Substitutions in a nanobody against a Chloroflexota RidA family protein

The surface this nanobody covered was made of loops: a largely nonpolar stretch near the target's N-terminus, a second loop mixing prolines with small and polar residues, and an arginine from near the C-terminus. The target was a RidA family protein from a Chloroflexota bacterium. All structures and effects on binding here came from a prediction model, not from bench experiments.

Target sequence: MSQKVAISTNRAAAPIGPYSQGVRWDRLIFTASVPTSNPAHGAAPEGDVRAATRNALENIKAIVEAGGSSLDQVLKVTLYIRDMADFATINEVYTQYFANEPRPARSLVTVPAARSPVSFDAIAYVPE

Starting nanobody: EVQLVESGGGLVQAGGSLRLSCVASGILSKDNPIAWYRQPPGNERDWVATIIPFKIMYADSVKGRFTVSRDNAKNTLYLQMNSLEPEDTATYYCWDRDNTIWGQGTLVTVSS

A model of the two together, with the target as the first chain:
Amino acid sequence: MSQKVAISTNRAAAPIGPYSQGVRWDRLIFTASVPTSNPAHGAAPEGDVRAATRNALENIKAIVEAGGSSLDQVLKVTLYIRDMADFATINEVYTQYFANEPRPARSLVTVPAARSPVSFDAIAYVPE
Amino acid sequence: EVQLVESGGGLVQAGGSLRLSCVASGILSKDNPIAWYRQPPGNERDWVATIIPFKIMYADSVKGRFTVSRDNAKNTLYLQMNSLEPEDTATYYCWDRDNTIWGQGTLVTVSS
Repeated sequence: MSQKVAISTNRAAAPIGPYSQGVRWDRLIFTASVPTSNPAHGAAPEGDVRAATRNALENIKAIVEAGGSSLDQVLKVTLYIRDMADFATINEVYTQYFANEPRPARSLVTVPAARSPVSFDAIAYVPE
Repeated sequence: EVQLVESGGGLVQAGGSLRLSCVASGILSKDNPIAWYRQPPGNERDWVATIIPFKIMYADSVKGRFTVSRDNAKNTLYLQMNSLEPEDTATYYCWDRDNTIWGQGTLVTVSS
């Protein structure tokens, strides 16, 4: 029986608690929810929702790639939004990262108390 | 640009105590998560503790022995380490996630 394996990469933001950036079990990858800072780009400028979204999605990309997958193999995304006024901007950037059909299934959750304007988590599969 | 500088490391016998400091050169938001990590010789960095508003979290291996505190007036985070064991030997880093900044580290050596 396959055991779950932690995914760890220096291309995504380091954890700040007792969790893994992602976990792989067999051919499935689950990511943690991701911050709006990323090693390649640093922190997003305050108020820059577009940069915040890009940085968060770069963290997702790095984690799924480290697990042996890609954004094209993402099955499900949960989108966390602090303020729905940002949705159009977040969605514009999101579309650039998930351009290919079929796009992942998606849930949207509002989190008014969040520190960041946006976050994501994802479930992906590893092709045979 | 924010910089983090750790200090307070040194050689201590098992069972001893040390207090580490992490001083930031810029203003740290009190809401900004700051973490302590450690890197044992020849190993990857391991998460030790994180302070966020109203909550401090610890790795199981240090719970009850290490205490994090923060002095906002001095822009300083502290790690009080008690009942040190040889397995606590590592370079200790503070990590500012919002600014994506690691400090340069301070070495703690615990002799048996």

Numbering runs sequentially along each chain, with no antibody scheme. At the start, the binder's Tyr37, Trp47, Thr50 and Trp95 met the target loop from Ala14 to Pro18. Binder Arg97 and Thr100 reached the second loop, and Asp31, Pro33 and Asp98 surrounded target Arg115. Every substitution is in the binder, and each mutant was compared with the working design, meaning the best so far.

1. With Pro33→Ala/Met57→Gln in the binder, the complex was predicted to be less stable. Pro33 in CDR1 had rested against target Ile16 and Arg115, while Met57 in CDR2 only grazed target Ile16 and Pro18. The mutant had no reliable pose. Losing proline's rigid, nonpolar ring is one plausible cause.

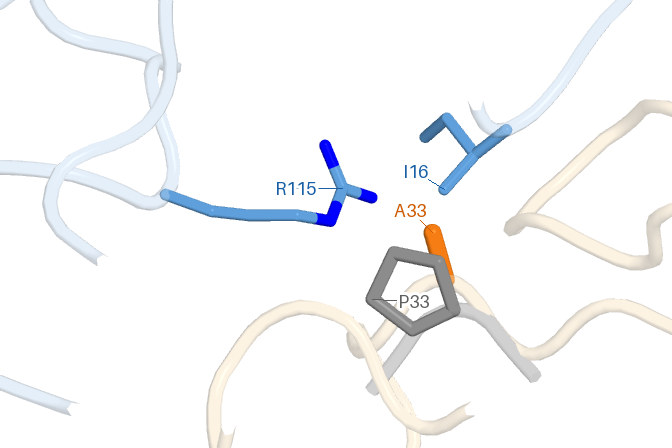
Pro33→Ala near target Ile16 and Arg115, with the old side chain in gray, the new one in orange and target residues in blue. Throughout, dashed lines are the polar contacts of just the one model drawn; the discussion ignores those that don't recur across predictions.

2. Introduced together, Met57→Tyr/Arg97→His lowered the predicted affinity. Arg97 in CDR3 had lain against target Ile16 and Pro35, with a backbone hydrogen bond to Ser37. Both replacements brought in rings where flexible chains had been, but without a trustworthy pose, neither could be singled out.

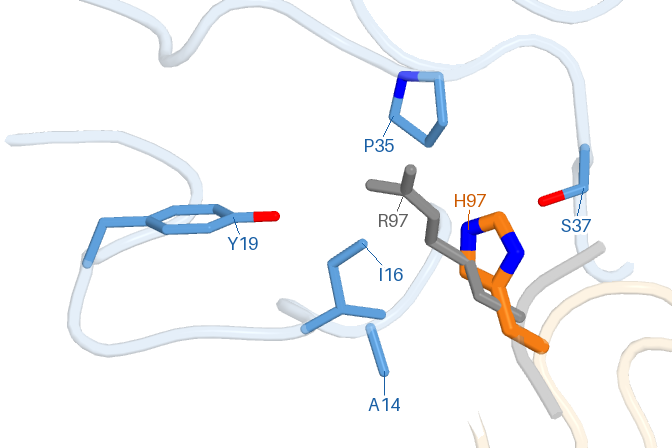
Arg97→His beside target Ile16, Pro35 and Ser37.

3. When Pro33→Leu/Asp98→Lys was modeled, the complex was destabilized and its arrangement became uncertain. Asp98 in CDR3 had formed a salt bridge with target Arg115, so lysine probably turned attraction into repulsion. Leucine also lacked the compact ring that had fitted against target Ile16.

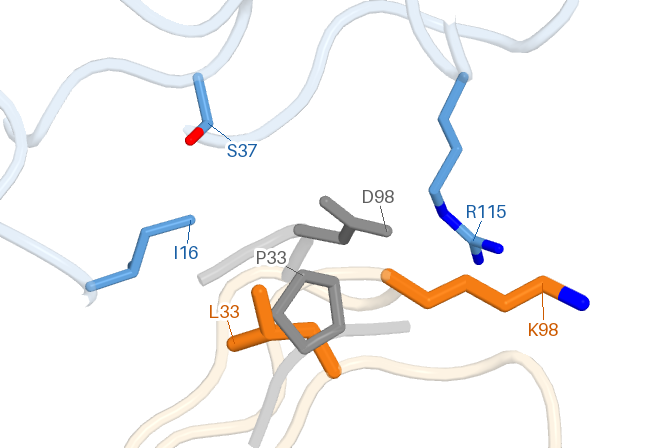
Pro33→Leu/Asp98→Lys with target Ile16, Ser37 and Arg115.

4. Given Ser29→Val/Arg97→Glu, the binder was expected to form a less stable complex. Ser29 in CDR1 had no lasting contact with the target, which made position 97 the likelier culprit. A carboxylate may have been a poor neighbor for target Ile16 and Pro35, though no dependable pose confirmed it.

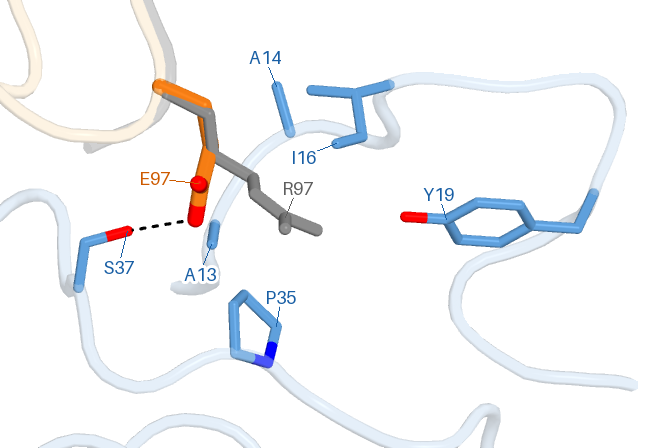
Arg97→Glu among target Ala14, Ile16, Pro35 and Ser37.

5. Thr50→Phe/Met57→Trp compromised the computed affinity. Thr50 in CDR2 had both touched target Ile16 and hydrogen-bonded to its backbone. Phenylalanine has no hydroxyl to offer, and two large aromatics may have crowded this loop. The model could not place the mutant convincingly.

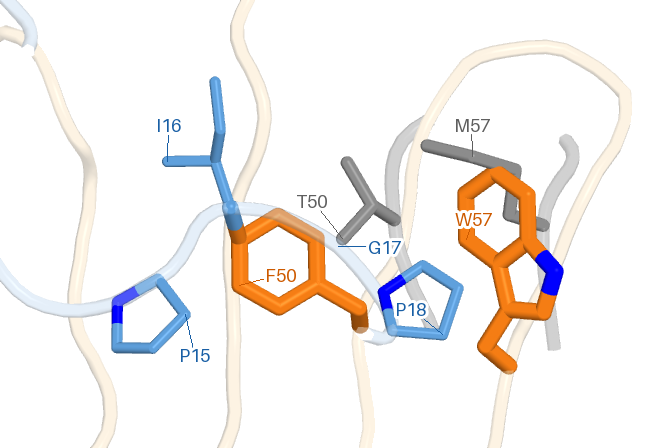
Thr50→Phe/Met57→Trp along the target loop from Pro15 to Pro18.

6. Modeling Pro33→Asp/Arg97→Tyr gave a destabilized complex, with no settled binding mode. Both original residues had leaned on target Ile16. Aspartate might seem a good match for nearby target Arg115, but it would also put charge against that isoleucine, just as tyrosine added a bulky ring.

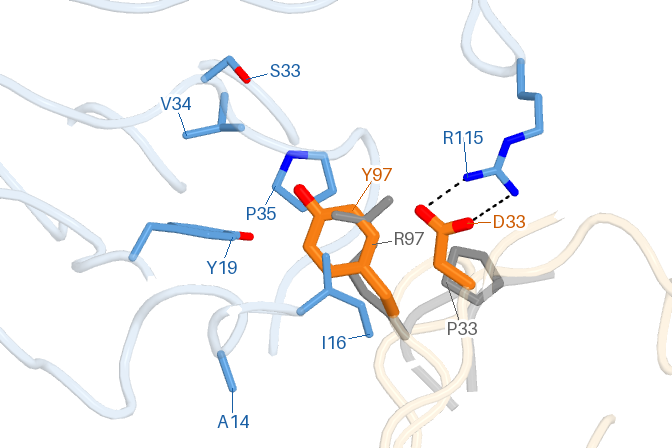
Pro33→Asp/Arg97→Tyr near target Ile16, Pro35 and Arg115.

7. Once the binder acquired Arg97→Asn/Asp98→Tyr, the predicted complex was less stable. Asparagine offered less surface for target Ile16 and Pro35, and tyrosine could not replace the salt bridge to target Arg115. These were inferences from the old contacts, since the new pose was unreliable.

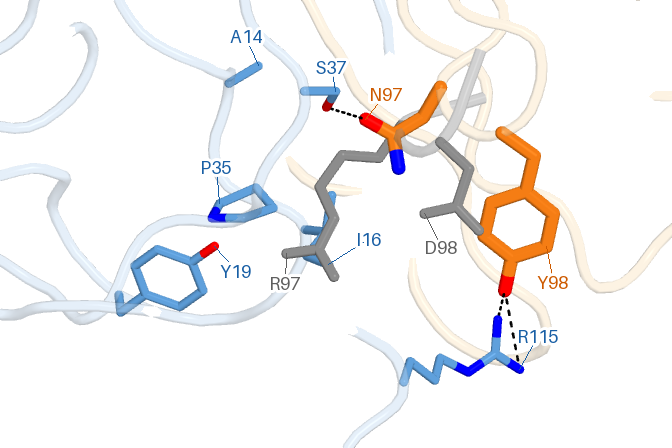
Arg97→Asn/Asp98→Tyr with target Ile16, Pro35, Ser37 and Arg115.

8. Placed in the binder, Asn32→Met/Arg97→Tyr reduced the expected affinity and left the docking in doubt. Asn32 in CDR1 had only brushed target Arg115. Tyrosine at 97 had now fared poorly with two different partners, suggesting that it did not suit the space by target Ile16 and Pro35.

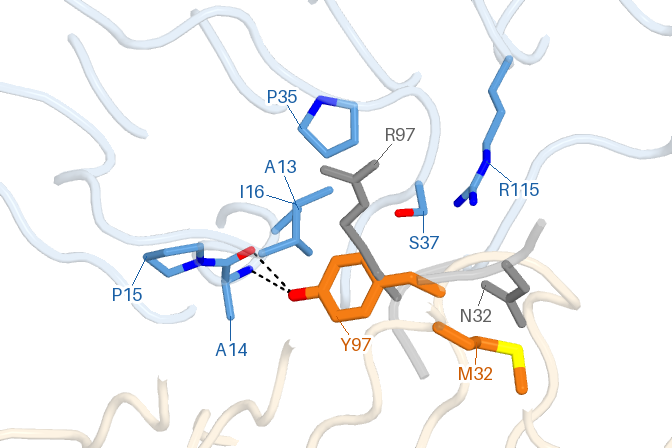
Asn32→Met/Arg97→Tyr near target Ile16, Pro35, Ser37 and Arg115.

9. When Asp31→Asn/Arg97→Gly was modeled, the complex lost stability. Asp31 in CDR1 had a backbone hydrogen bond with target Arg115, which asparagine could in principle keep. Glycine left no side chain to cover target Ile16 and Pro35 and may have loosened CDR3. No credible pose emerged.

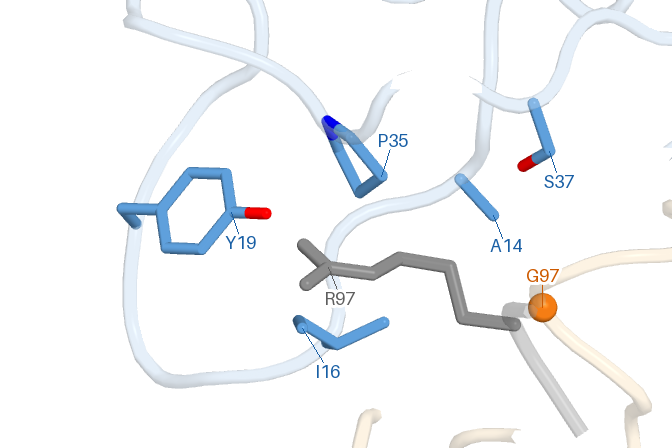
Arg97→Gly beside target Ile16, Pro35 and Ser37.

10. A binder carrying Asp31→Tyr/Arg97→Asp was predicted to make a less stable complex. The pair removed an acid near target Arg115 and put a short, charged side chain by nonpolar target Ile16 and Pro35. Either could have mattered, and the pose was too uncertain to tell.

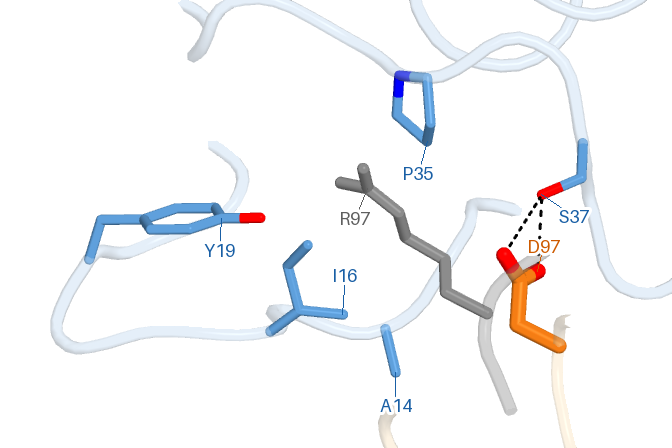
Arg97→Asp with target Ala14, Ile16, Pro35 and Ser37.

11. With Asp31→Glu/Thr100→His introduced, predicted affinity was roughly conserved. Glu31 kept the backbone hydrogen bond with target Arg115. In CDR3, Thr100 had sat against target Ser37 and Gly42, whereas histidine lay against Asn38, Pro39 and Gly42. That looked like an even trade, and the working design stayed unchanged.

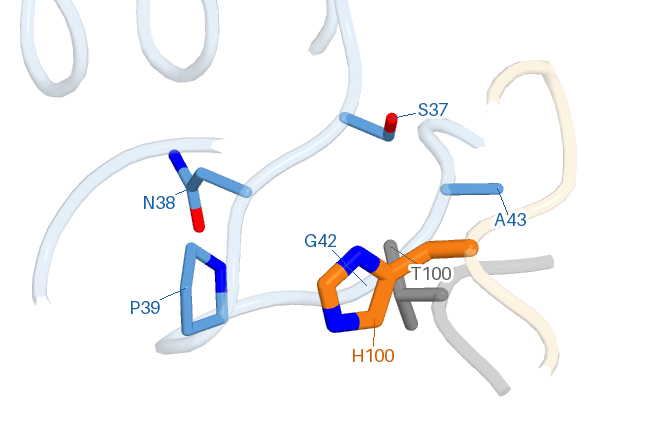
Thr100→His against target Ser37, Asn38, Pro39, Gly42 and Ala43.

12. When Asn32→Ser/Pro53→Asp was modeled, the complex was stabilized. Ser32 grazed target Arg115 much as asparagine had. Pro53 in CDR2 had made no steady contact, but Asp53 came just within reach of that arginine. Extra negative charge there may have helped, although no new salt bridge appeared and neither substitution was tested alone. This became the working design.

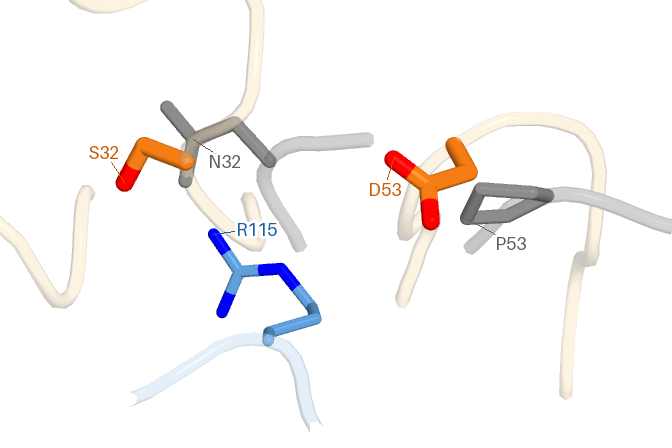
Asn32→Ser/Pro53→Asp around target Arg115.

13. After the binder took on Ser32→Asp/Arg97→Lys, the complex was predicted to be far less stable, with no convincing pose. In the working design, Arg97 covered target Ile16 and Pro35 but also held its positive charge close to target Arg115. Lysine kept that charge while giving up arginine's flat end. Aspartate at 32 may also have disturbed CDR1.

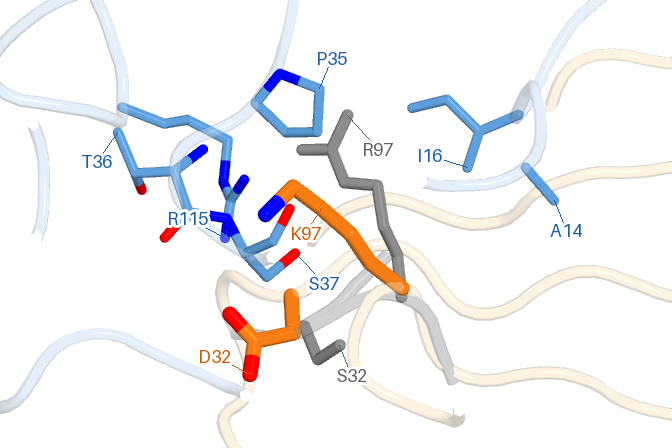
Ser32→Asp/Arg97→Lys overlaid on the earlier design's pose, with target Ile16, Pro35, Ser37 and Arg115.

14. Ser32→Arg/Asp98→Glu cut the predicted affinity sharply. Arg32 would bring a like charge toward target Arg115, which serine had lightly touched. Glu98 kept its negative charge, but its extra length may have spoiled the salt bridge to the same arginine. The model found no secure placement.

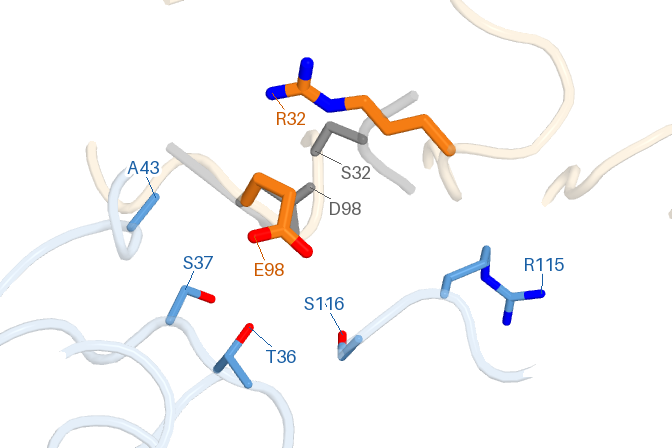
Ser32→Arg/Asp98→Glu near target Ser37, Ala43 and Arg115.

15. In the model, Lys55→Leu/Thr100→Ala stabilized the complex greatly. Position 55 in CDR2 had no steady target contact before or after. Thr100 had pressed on target Ser37, Asn38, Pro39 and Gly42, which alanine only skimmed, and binder Trp95 gained packing on target Ala13. A smaller residue may have let CDR3 settle, or losing a positive charge may have helped, but the contacts did not fully explain so large a gain. Both substitutions were carried forward.

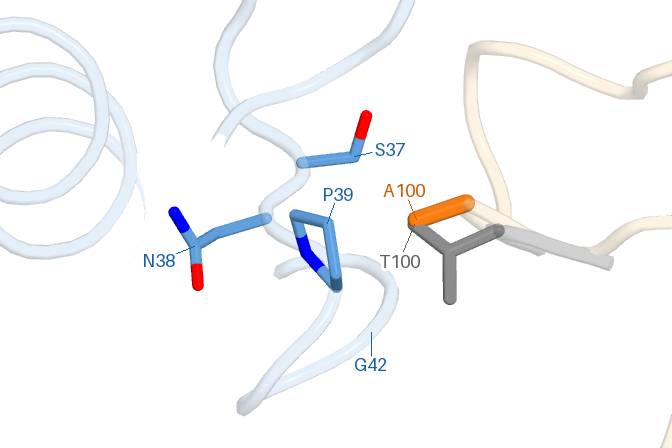
Thr100→Ala facing target Ser37, Asn38, Pro39 and Gly42.

16. With Asp98→Thr/Ala100→Val added, the complex was expected to be much less stable. Thr98 lost the salt bridge to target Arg115 and barely reached Ser37 and Ala43, while Val100 packed on target Ser37 and Gly42. Binder Ile52 picked up target Arg115, but Pro33 lost it, and binder Trp95 and Trp102 came off target Ala13 and Ala14, respectively. The missing charge pair and added bulk apparently shifted the wider interface.

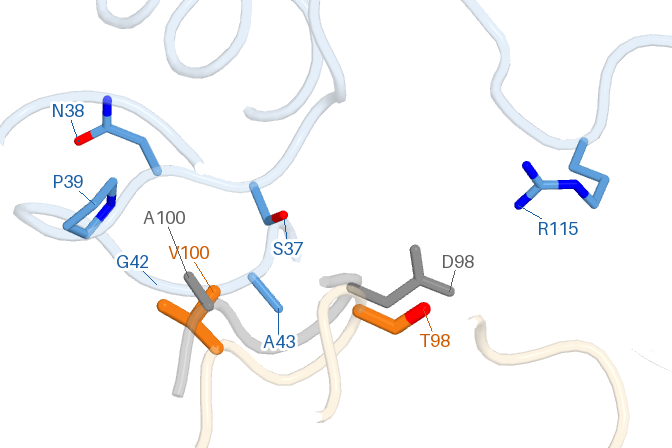
Asp98→Thr/Ala100→Val with target Ser37, Gly42, Ala43 and Arg115.

17. Introducing Asp53→Asn/Arg97→Ile severely compromised the modeled affinity, and no clear pose remained. Isoleucine removed the like charge near target Arg115, but its branched shape may have fitted poorly against target Ile16 and Pro35. Asn53 meanwhile neutralized an acid at the edge of that arginine.

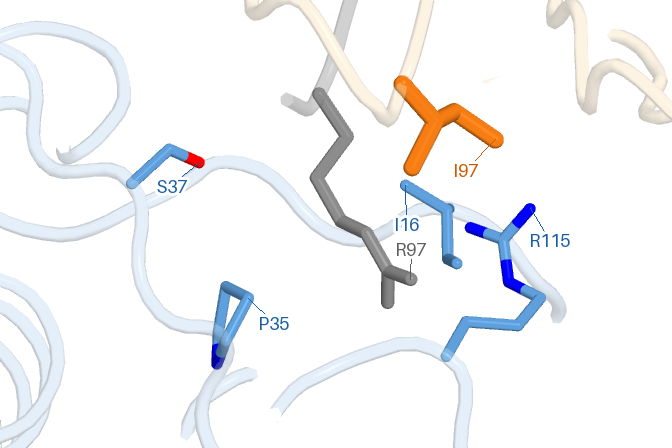
Arg97→Ile among target Ile16, Pro35, Ser37 and Arg115.

18. When Phe54→Asp/Arg97→His was modeled, the complex gained stability. His97 kept the packing on target Ile16 and Pro35 and the backbone hydrogen bond to Ser37. Being mostly neutral, it probably also relieved repulsion from target Arg115. Position 54 in CDR2 stayed out of steady contact, though its new charge could have contributed. Histidine had fared worse in mutant 2, so its partner substitution or the background evidently mattered. This became the working design.

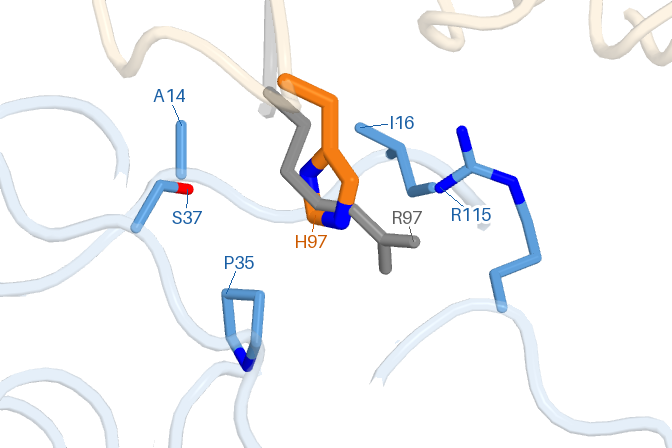
Arg97→His with target Ala14, Ile16, Pro35, Ser37 and Arg115.

19. Once the binder had Ser32→Gly/Pro33→Ser, the computed complex was far less stable. Gly32 drew away from target Arg115, and Ser33 kept only a light touch on target Ile16. Binder Asp53 gained a salt bridge to Arg115 as Asp98 lost its own, and binder Trp95 gained a hydrogen bond to the backbone of target Ala14. The new bonds did not compensate, perhaps because a more flexible CDR1 no longer held the arginine in place.

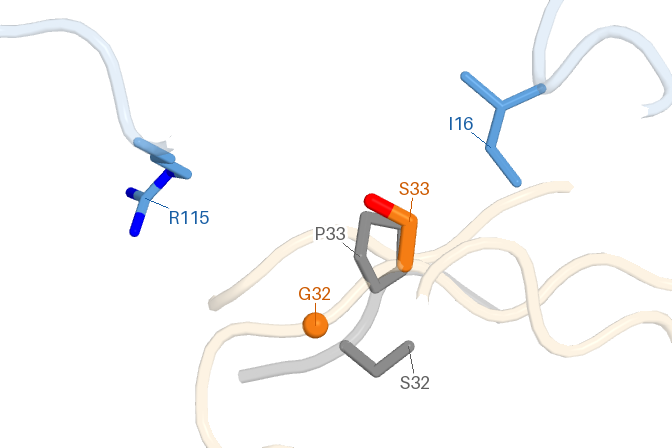
Ser32→Gly/Pro33→Ser beside target Ile16 and Arg115.

The best design overall was mutant 18, which differed from the start by Asn32→Ser/Pro53→Asp/Phe54→Asp/Lys55→Leu/Arg97→His/Thr100→Ala. It was predicted to bind far better than the starting nanobody, and its interface was modeled with confidence.

Final nanobody: EVQLVESGGGLVQAGGSLRLSCVASGILSKDSPIAWYRQPPGNERDWVATIIDDLIMYADSVKGRFTVSRDNAKNTLYLQMNSLEPEDTATYYCWDHDNAIWGQGTLVTVSS

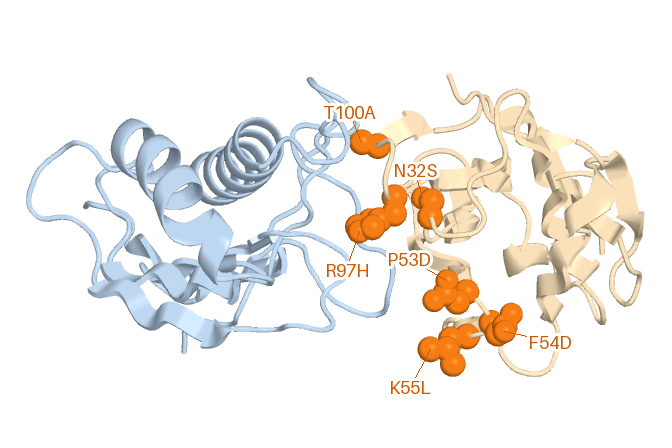
The whole final complex, with the target in pale blue, the binder in pale orange and side chains that differ from the start as orange spheres.

For the target loop from Ala13 to Pro18, the predictions favored nonpolar cover with hydrogen bonds to its backbone. Binder Trp47 covered Ile16 to Pro18, Trp95 and Trp102 covered the alanine end, and Tyr37 and Thr50 bonded to the backbone of Pro15 and Ile16. Binder Pro33 spanned target Ile16 and Arg115. Every mutant that replaced Pro33, Thr50 or Met57 fared worse, though always with a second substitution present.

Around target Arg115, the predictions favored aspartate at binder position 98 for the salt bridge, the backbone hydrogen bond from position 31, and serine at 32. Acids at 53 and 54 and the loss of Lys55 all accompanied gains, consistent with a preference for less positive charge in CDR2.

Toward the target's second loop, the favored residues were histidine at binder position 97, in the final background, and a small alanine at 100. Arginine was workable at 97, while mutants with acidic, very small, branched or tyrosine side chains there did poorly, as did those with asparagine or lysine. The predictions argued against adding positive charge near target Arg115, replacing Asp98 even with glutamate, loosening CDR1, and crowding target Ile16 with large aromatics at binder positions 50 and 57.